The surface that the binder covers on this target, an archaeal DUF424 family protein, is formed by strands, a loop and a short stretch of helix, and is rich in aromatic side chains. The binder is a nanobody. The structures and binding effects described here may be plausible, but all are computed and none is measured.

Target sequence: MQKEKFIAWLKQFSHPVGHTIAACDLPLLGRTLTLNSNGKEISVNAGFYGGKKVTKDELIFHLKRGDFLNLIGQEVVTTAEEIGAAHKESKVFLSSENDEEVPHVQVYKMKI

Starting nanobody: EVQLVESGGGLVQAGGSLRLSCVASGIDISNDILAWYRQPPGNERDWVATIVFDLTFYADSVKGRFTVSRDNAKNTLYLQMNSLEPEDTATYYCWDDVNEIWGQGTLVTVSS

Predicted complex (target, then binder):
């Protein structure tokens, strides 16, 4: 069974201070989630996350090269933690309407 | 519809201060990559400041004098400009990198 399926949506942005990677697990695009700590709504906005579908290897490629990472979902956050692009302590948790726990992390790499 | 509208420009003496506002309508800028640019008379648009997540970045020429901020409740981007110099004279534009939208601009004139 092949593991090179698409696992995430990914969009990249180039701007004067660097390269931003926004990625979310495939099922999450377009959903509204709630931050567990304060109830704030977080939209998994297609304009920000909904670029192209990527495999795990493609996700890793972009995670290693991005200067700023904004990641939502178990697949994308776990992948970032596995490769050392995000620290496990940095993530926060969101809830879906079905009470699913969804990790979220924002990363700024200290190369600027 | 979808637009960014800058305000707060005007004539000010050197050493003075102004606060520019950029109000978004038709889009939510809460997680966007937002920037201020300026166009001095007869010159090209120059980058001034960018906000990415909760991080702010500045061109060398304005560091320590200008502060960019975002008020998500008001859907508004701000630029606080202190210790203004005649070289800061320009039309100032806000830019949303995610939606690729410019504002119409607001003129700042700094007299000696």
């Amino acid at each position: 069974m092949q593991k090179e399926k698409f696992i995430a949506w990914l969009k990249q942005f180039s701007h004067p201070v660097g390269h931003t990677i926004a990625a979310c697990d495939l099922p999450l695009l377009g959903r509204t989630l709630t931050l567990n700590s304060n109830g704030k709504e977080i939209s998994v906005n297609a304009g920000f996350y909904g670029g192209k579908k990527v495999t795990k290897d493609e996700l890793i490629f972009h995670l290693k090269r991005g200067d700023f990472l904004n990641l939502i979902g178990q697949e994308v956050v776990t992948t970032a933690e596995e490769i050392g692009a995000a620290h496990k302590e940095s993530k926060v948790f969101l809830s879906s309407e079905n009470d699913e726990e969804v990790p979220h992390v924002q990363v700024y790499k200290m190369k600027i | 519809e979808v637009q960014l509208v800058e305000s707060g420009g005007g004539l000010v003496q050197a050493g003075g201060s102004l606060r520019l506002s950029c109000v978004a309508s038709g889009i939510d800028i809460s997680n966007d990559i937002l920037a201020w640019y300026r166009q001095p008379p007869g010159n090209e648009r120059d980058w001034v400041a960018t906000i990415v997540f909760d991080l702010t970045f500045y061109a060398d020429s304005v560091k320590g004098r200008f502060t960019v901020s975002r008020d998500n409740a008001k859907n508004t981007l701000y630029l606080q400009m202190n210790s203004l110099e005649p070289e800061d004279t320009a039309t100032y534009y806000c830019w949303d990198d995610v939606n690729e939208i410019w504002g119409q601009g607001t003129l700042v004139t700094v007299s000696s």

Numbering runs sequentially along each chain, not by an antibody scheme. Edited residues belong to the binder, and the residues they touch belong to the target. Each round is made on, and compared with, the working design: the best so far, initially the starting nanobody.

Round 1. Framework-adjacent Thr50, in CDR2, rests against target Val17. What follows from Thr50 to Lys?

Prediction: The modelled interface deteriorates sharply, and the binder cannot be placed reliably. A long, charged side chain probably suits this nonpolar contact poorly.

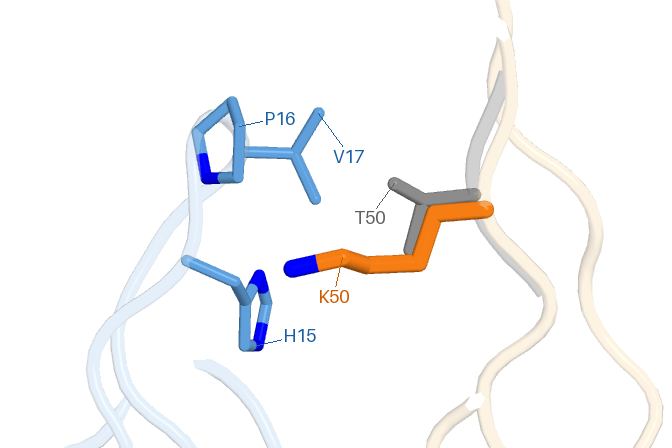
Thr50 to Lys near target His15, Pro16 and Val17, with the old side chain gray, the new one orange and target residues blue. In every panel, a dashed line is a polar contact in that particular model; the description keeps to bonds found in a majority of the models.

Round 2. Ile33 in CDR1 touches target Phe13, His15 and Thr20, while Phe57 in CDR2 touches Val17, Phe68, Tyr108 and Ile112. How do Ile33 to Leu and Phe57 to Val fare together?

Prediction: The pair is predicted to be very damaging and leaves the binding mode uncertain. Both edits keep nonpolar character, so shape or size may matter, though neither can be singled out.

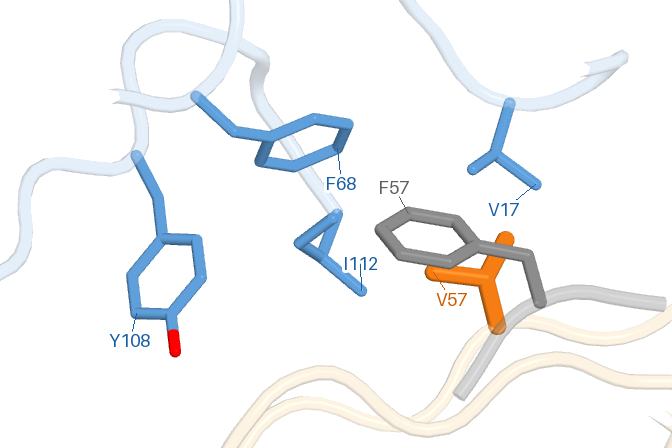
Phe57 to Val beside target Val17, Phe68, Tyr108 and Ile112.

Round 3. Asn31 in CDR1 grazes target Phe48, and Phe53 in CDR2 lies against Phe68, Leu69, Asn70 and Gln106. What do Asn31 to Gln and Phe53 to Ile do?

Prediction: Predicted affinity decreases. Gln31 only brushes Ile42, Ser43, Phe48 and Tyr49. Ile53 keeps just Gln106, and binder Leu55 loses its contact with Phe68. The shorter, branched isoleucine is the likelier cause, but it is not tested alone.

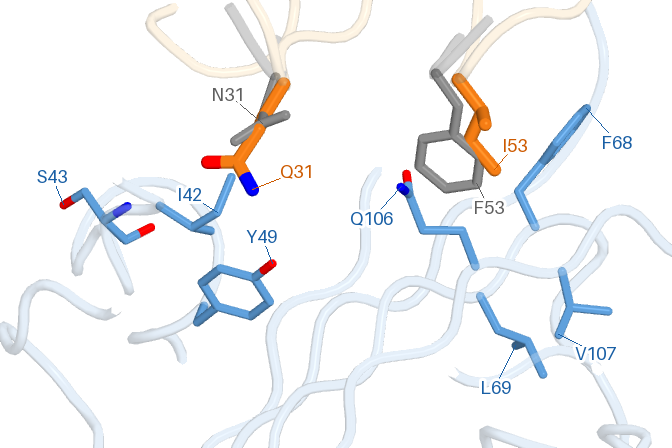
Phe53 to Ile and Asn31 to Gln, with target Ile42, Ser43, Tyr49, Phe68, Leu69, Gln106 and Val107.

Round 4. What about Phe53 to Leu alone, at the same contact with target Phe68, Leu69, Asn70 and Gln106?

Prediction: The modelled interface deteriorates severely, with no dependable placement. Being nonpolar is apparently not enough here; leucine's forked end may fit badly.

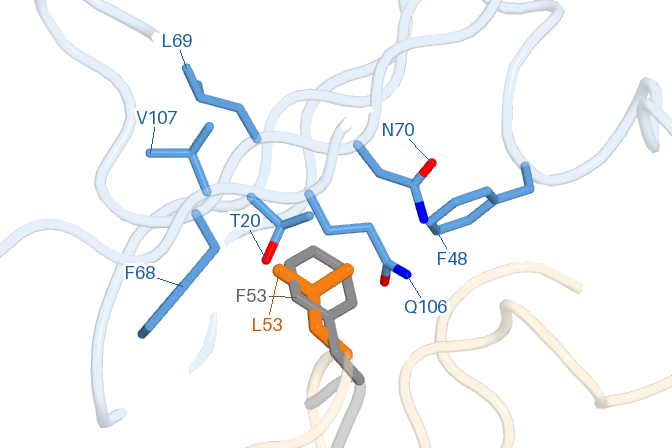
Phe53 to Leu among target Thr20, Phe48, Phe68, Leu69, Asn70, Gln106 and Val107.

Round 5. Val52 in CDR2 touches target Phe68, as does Phe57, which also meets Val17, Tyr108 and Ile112. What comes of Val52 to Gly with Phe57 to Leu?

Prediction: Predicted affinity decreases greatly, and the model settles on no clear arrangement. Both edits remove bulk near Phe68, and glycine may also loosen the loop.

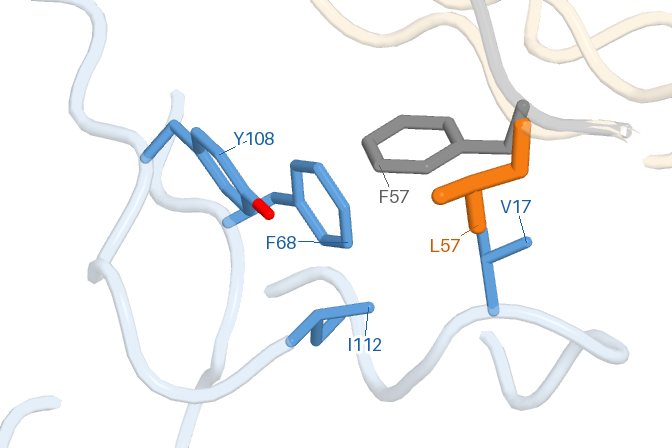
Phe57 to Leu, overlaid on the earlier design's pose, with target Val17, Phe68, Tyr108 and Ile112.

Round 6. Val98 in CDR3 sits against target Phe13 and Phe48. What is the effect of Val98 to Thr?

Prediction: This edit is predicted to be highly damaging, and the binder's position becomes unreliable. Threonine has nearly valine's shape, so the likely problem is a hydroxyl replacing a methyl beside aromatic rings.

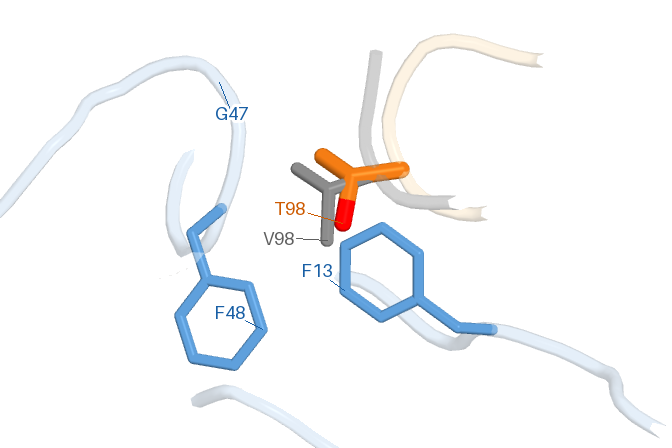
Val98 to Thr near target Phe13, Gly47 and Phe48.

Round 7. Ile33 meets target Phe13, His15 and Thr20, and Phe57 meets Val17, Phe68, Tyr108 and Ile112. How does the design respond to Ile33 to His with Phe57 to Leu?

Prediction: The modelled interface deteriorates steeply, and no trustworthy complex emerges. A polar ring at 33, a lost aromatic ring at 57, or both could be responsible.

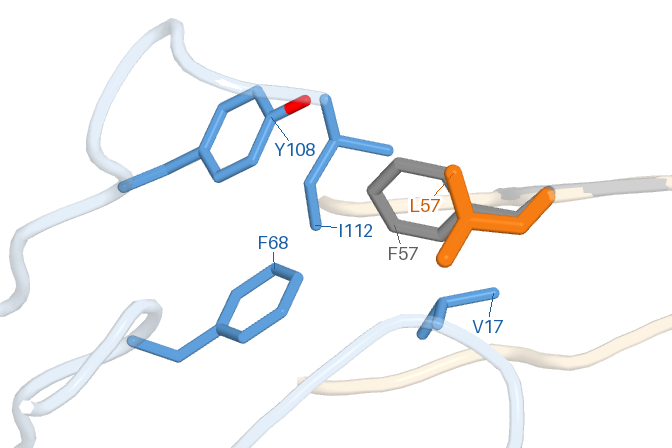
Phe57 to Leu, superposed on the earlier design's pose, beside target Val17, Phe68, Tyr108 and Ile112.

Round 8. Val52 and Phe53 share target Phe68, with Phe53 also reaching Leu69, Asn70 and Gln106. What happens with Val52 to Ala and Phe53 to Tyr?

Prediction: Predicted affinity decreases sharply, and the docking is uncertain. Alanine may leave a gap, or tyrosine's hydroxyl may lack room; this round cannot tell which.

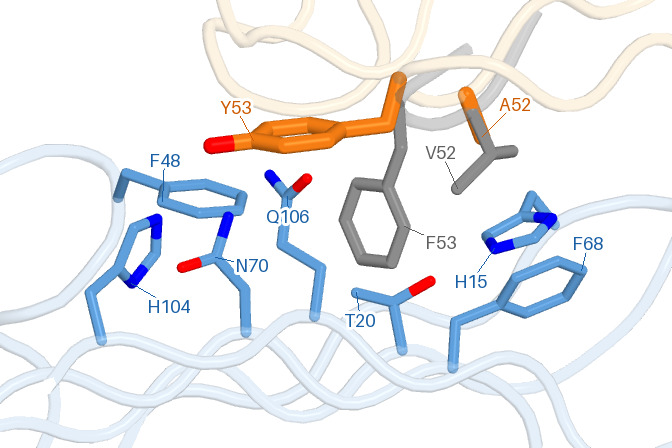
Phe53 to Tyr and Val52 to Ala, overlaid on the earlier design's pose, with target His15, Thr20, Phe48, Phe68, Asn70, His104 and Gln106.

Round 9. Phe53 covers target Phe68, Leu69, Asn70 and Gln106, and Phe57 covers Val17, Phe68, Tyr108 and Ile112. What do Phe53 to Met and Phe57 to Val yield?

Prediction: The pair is predicted to be tolerated, with no clear gain, and is not kept. Met53 retains the ring's partners, while Val57 keeps only Val17. Binder Val52 gains His15, and framework Trp47 loses Val17. Flexible methionine may fit well enough to offset the smaller residue at 57.

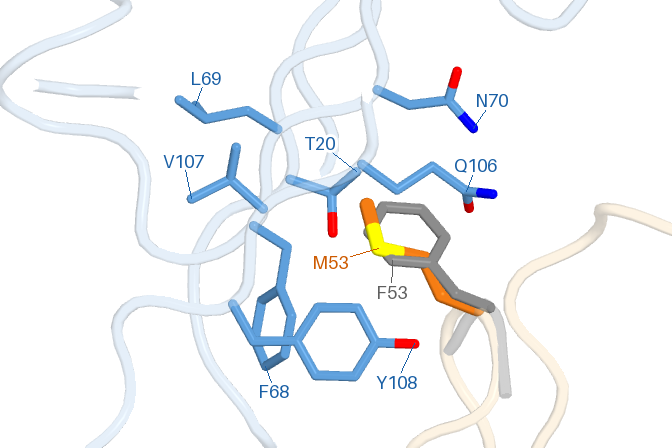
Phe53 to Met among target Thr20, Phe68, Leu69, Asn70, Gln106, Val107 and Tyr108.

Round 10. Ser30 in CDR1 has no steady contact with the target. What does Ser30 to Asp change?

Prediction: Predicted affinity is essentially unchanged, and the working design stays. Asp30 forms a salt bridge with target Lys40, but such a pair at the rim may gain little in competition with water.

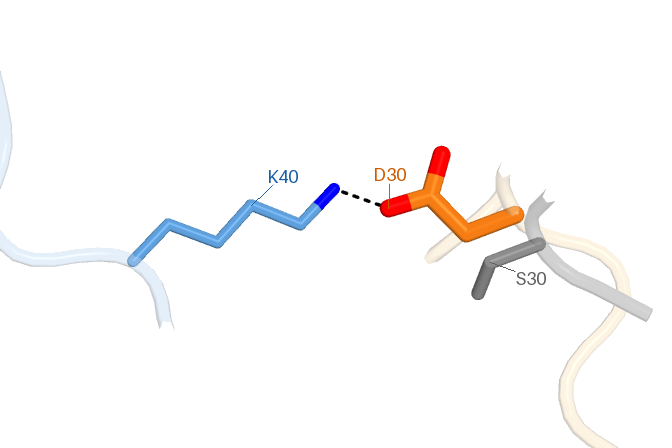
Ser30 to Asp beside target Lys40.

Round 11. Asp97 in CDR3 only skims target Phe13, Ser14 and His15. How does Asp97 to Tyr fare?

Prediction: The modelled interface improves, and Tyr97 enters the working design. It lies against Ser14, His15 and Pro16, although binder Thr50 loses Val17 and Leu55 loses Phe68. Closer contact and removal of a charge that is costly to shield from water may both help.

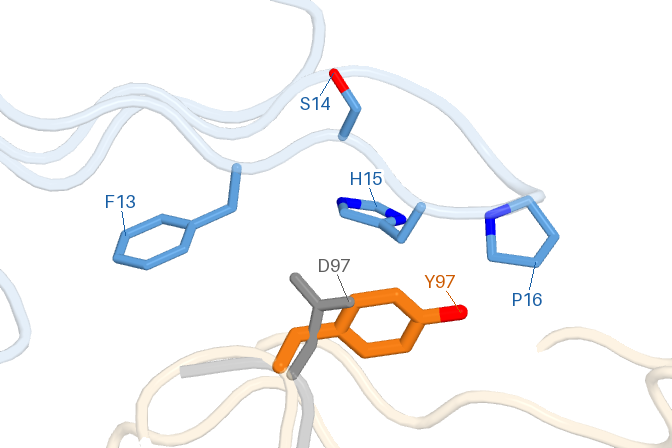
Asp97 to Tyr next to target Phe13, Ser14, His15 and Pro16.

Round 12. Leu55 in CDR2 touches target Tyr108, and Val98 touches Phe13 and Phe48. What results from Leu55 to Pro and Val98 to Ile?

Prediction: Together they are predicted to be very damaging. Both new residues keep their partners, but binder Phe53 trades Phe68 and Gln106 for Phe48. Proline may reshape CDR2, though crowding by Ile98 cannot be excluded.

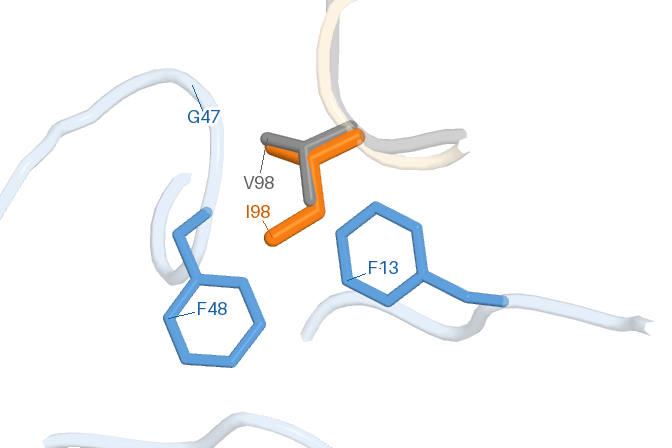
Val98 to Ile near target Phe13, Gly47 and Phe48.

Round 13. Phe53 contacts target Phe68, Leu69, Asn70 and Gln106, while Tyr97 contacts Ser14, His15 and Pro16. What is expected of Phe53 to Met with Tyr97 to Ile?

Prediction: Predicted affinity increases, and both edits are carried forward. Met53 meets Phe68, Gln106, Val107 and Tyr108, Ile97 meets Phe13 and His15, and binder Thr50 regains Val17. Both side chains seem to find suitable nonpolar contact, but the credit cannot be divided.

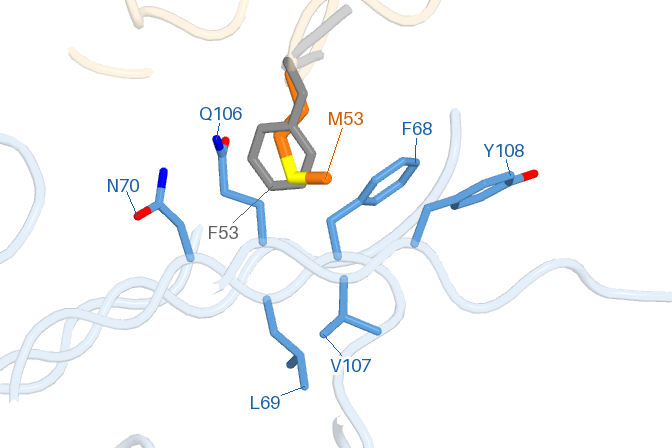
Phe53 to Met among target Phe68, Leu69, Asn70, Gln106, Val107 and Tyr108.

Round 14. Phe57 now rests on target Val17, Phe68 and Tyr108. What does Phe57 to Leu do by itself?

Prediction: The modelled interface deteriorates greatly. Leu57 holds only Val17; binder Leu55 picks up Phe68, and Met53 loses Val107. The ring probably bridges to the target's aromatics better than leucine can. Valine also reaches only Val17 in round 9, and the contacts do not explain why that different background tolerates it.

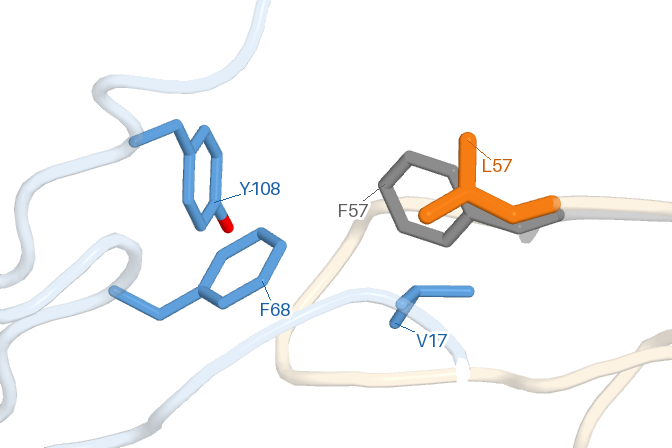
Phe57 to Leu beside target Val17, Phe68 and Tyr108.

Round 15. With Val98 still against target Phe13 and Phe48, what is the result of Val98 to Asn?

Prediction: A large decrease in predicted affinity follows, with no reliable binding mode. As with threonine, a polar group seems ill suited to these rings.

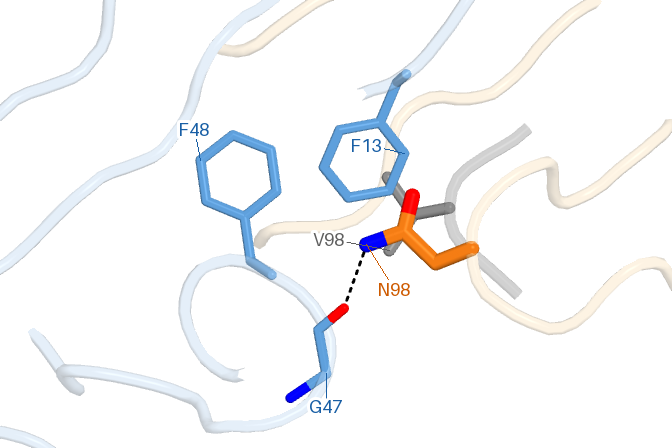
Val98 to Asn near target Phe13, Gly47 and Phe48.

Round 16. Met53 lies along target Phe68, Gln106, Val107 and Tyr108. How does Met53 to Arg turn out?

Prediction: Arginine is predicted to be severely damaging, leaving the binder without a clear position. It is flexible like methionine, but its bulky, charged tip probably finds no partner here.

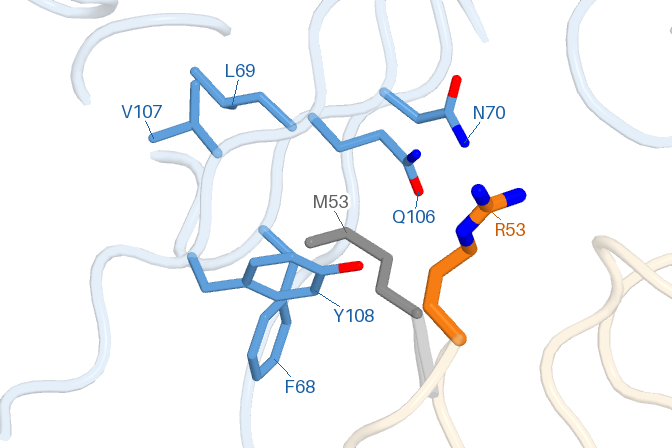
Met53 to Arg among target Phe68, Leu69, Asn70, Gln106, Val107 and Tyr108.

Round 17. Met53 and Phe57 share target Phe68 and Tyr108; the former also touches Gln106 and Val107, the latter Val17. What follows Met53 to Leu with Phe57 to Ala?

Prediction: The modelled interface deteriorates sharply. Leu53 keeps Gln106 and Tyr108, and Ala57 keeps only Val17. Neither reaches Phe68, which may explain the loss.

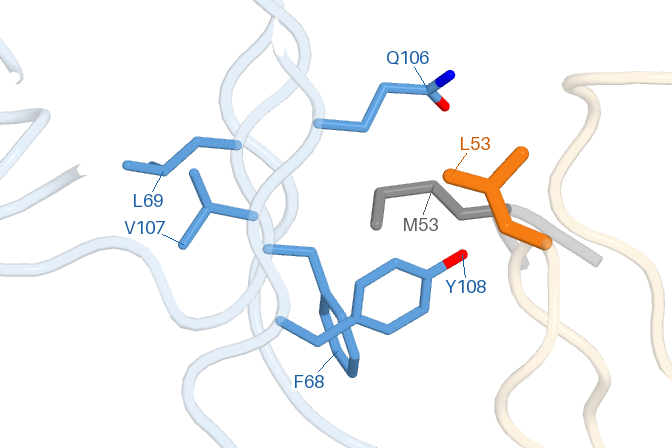
Met53 to Leu with target Phe68, Leu69, Gln106, Val107 and Tyr108.

Round 18. Phe57 contacts target Val17, Phe68 and Tyr108, and Val98 contacts Phe13 and Phe48. What about Phe57 to Asp together with Val98 to Asp?

Prediction: Predicted affinity decreases steeply, and the complex cannot be modelled with confidence. Each edit aims a carboxylate at a nonpolar patch, so either might suffice.

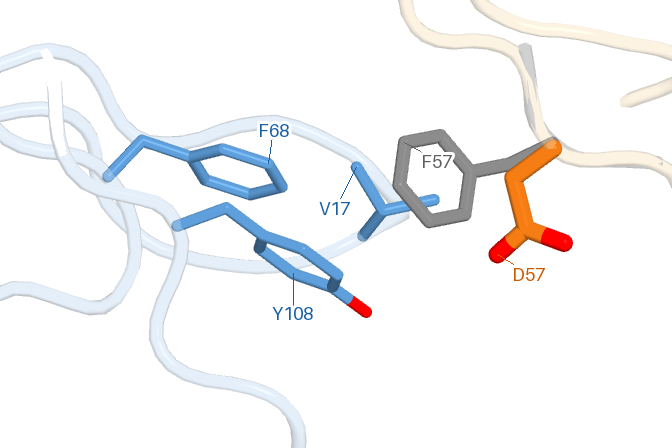
Phe57 to Asp, overlaid on the earlier design's pose, with target Val17, Phe68 and Tyr108.

Round 19. Thr50 touches target Val17, and Ile97 touches Phe13 and His15. What do Thr50 to Ile and Ile97 to Thr bring?

Prediction: The combination is predicted to be advantageous and becomes the working design. Ile50 reaches His15 as well as Val17, Thr97 keeps Phe13, and binder Val52 gains His15. Fuller nonpolar contact around His15 may be the reason, though neither edit is isolated.

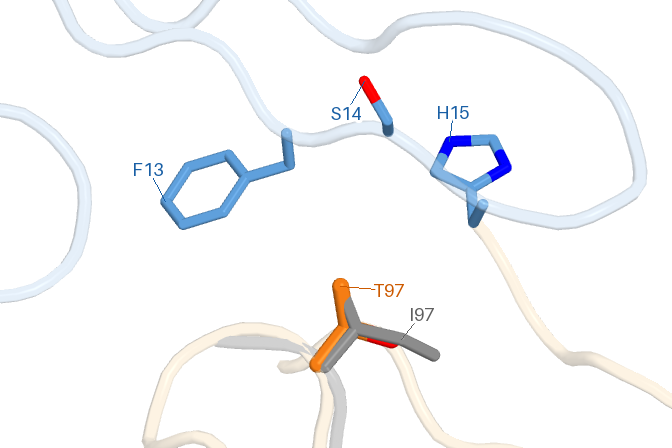
Ile97 to Thr next to target Phe13, Ser14 and His15.

This design is the best overall. It differs from the start by Thr50 to Ile, Phe53 to Met and Asp97 to Thr, and its confidently modelled interface is greatly improved.

Final nanobody: EVQLVESGGGLVQAGGSLRLSCVASGIDISNDILAWYRQPPGNERDWVAIIVMDLTFYADSVKGRFTVSRDNAKNTLYLQMNSLEPEDTATYYCWDTVNEIWGQGTLVTVSS

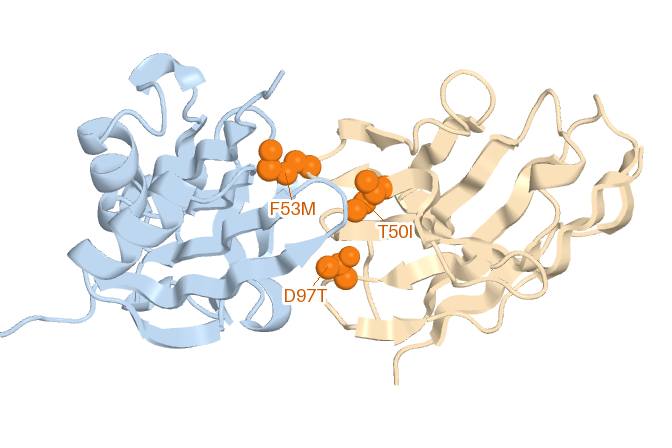
The whole final complex, with the target pale blue, the binder pale orange and side chains that differ from the start as orange spheres.

For this target, the predictions favor closely fitted, mostly nonpolar side chains. Around target Phe68, Gln106 and Tyr108, CDR2 does best with unbranched methionine at 53 (phenylalanine also serves) and an aromatic ring at 57, supported by Val52 and Leu55. Target His15, Pro16 and Val17 are covered by binder Trp47 and Ile50, with Ile33 reaching across Phe13, His15 and Thr20. Against target Phe13 and Phe48, the predictions favor valine at 98, while position 97 accepts varied uncharged side chains.

They argue against lysine at 50, leucine or arginine at 53, leucine at 57 and polar residues at 98. Changes at 33, 52 and 55 also fare badly, but are seen only alongside other edits. A salt bridge to target Lys40 at the rim brings no clear predicted gain.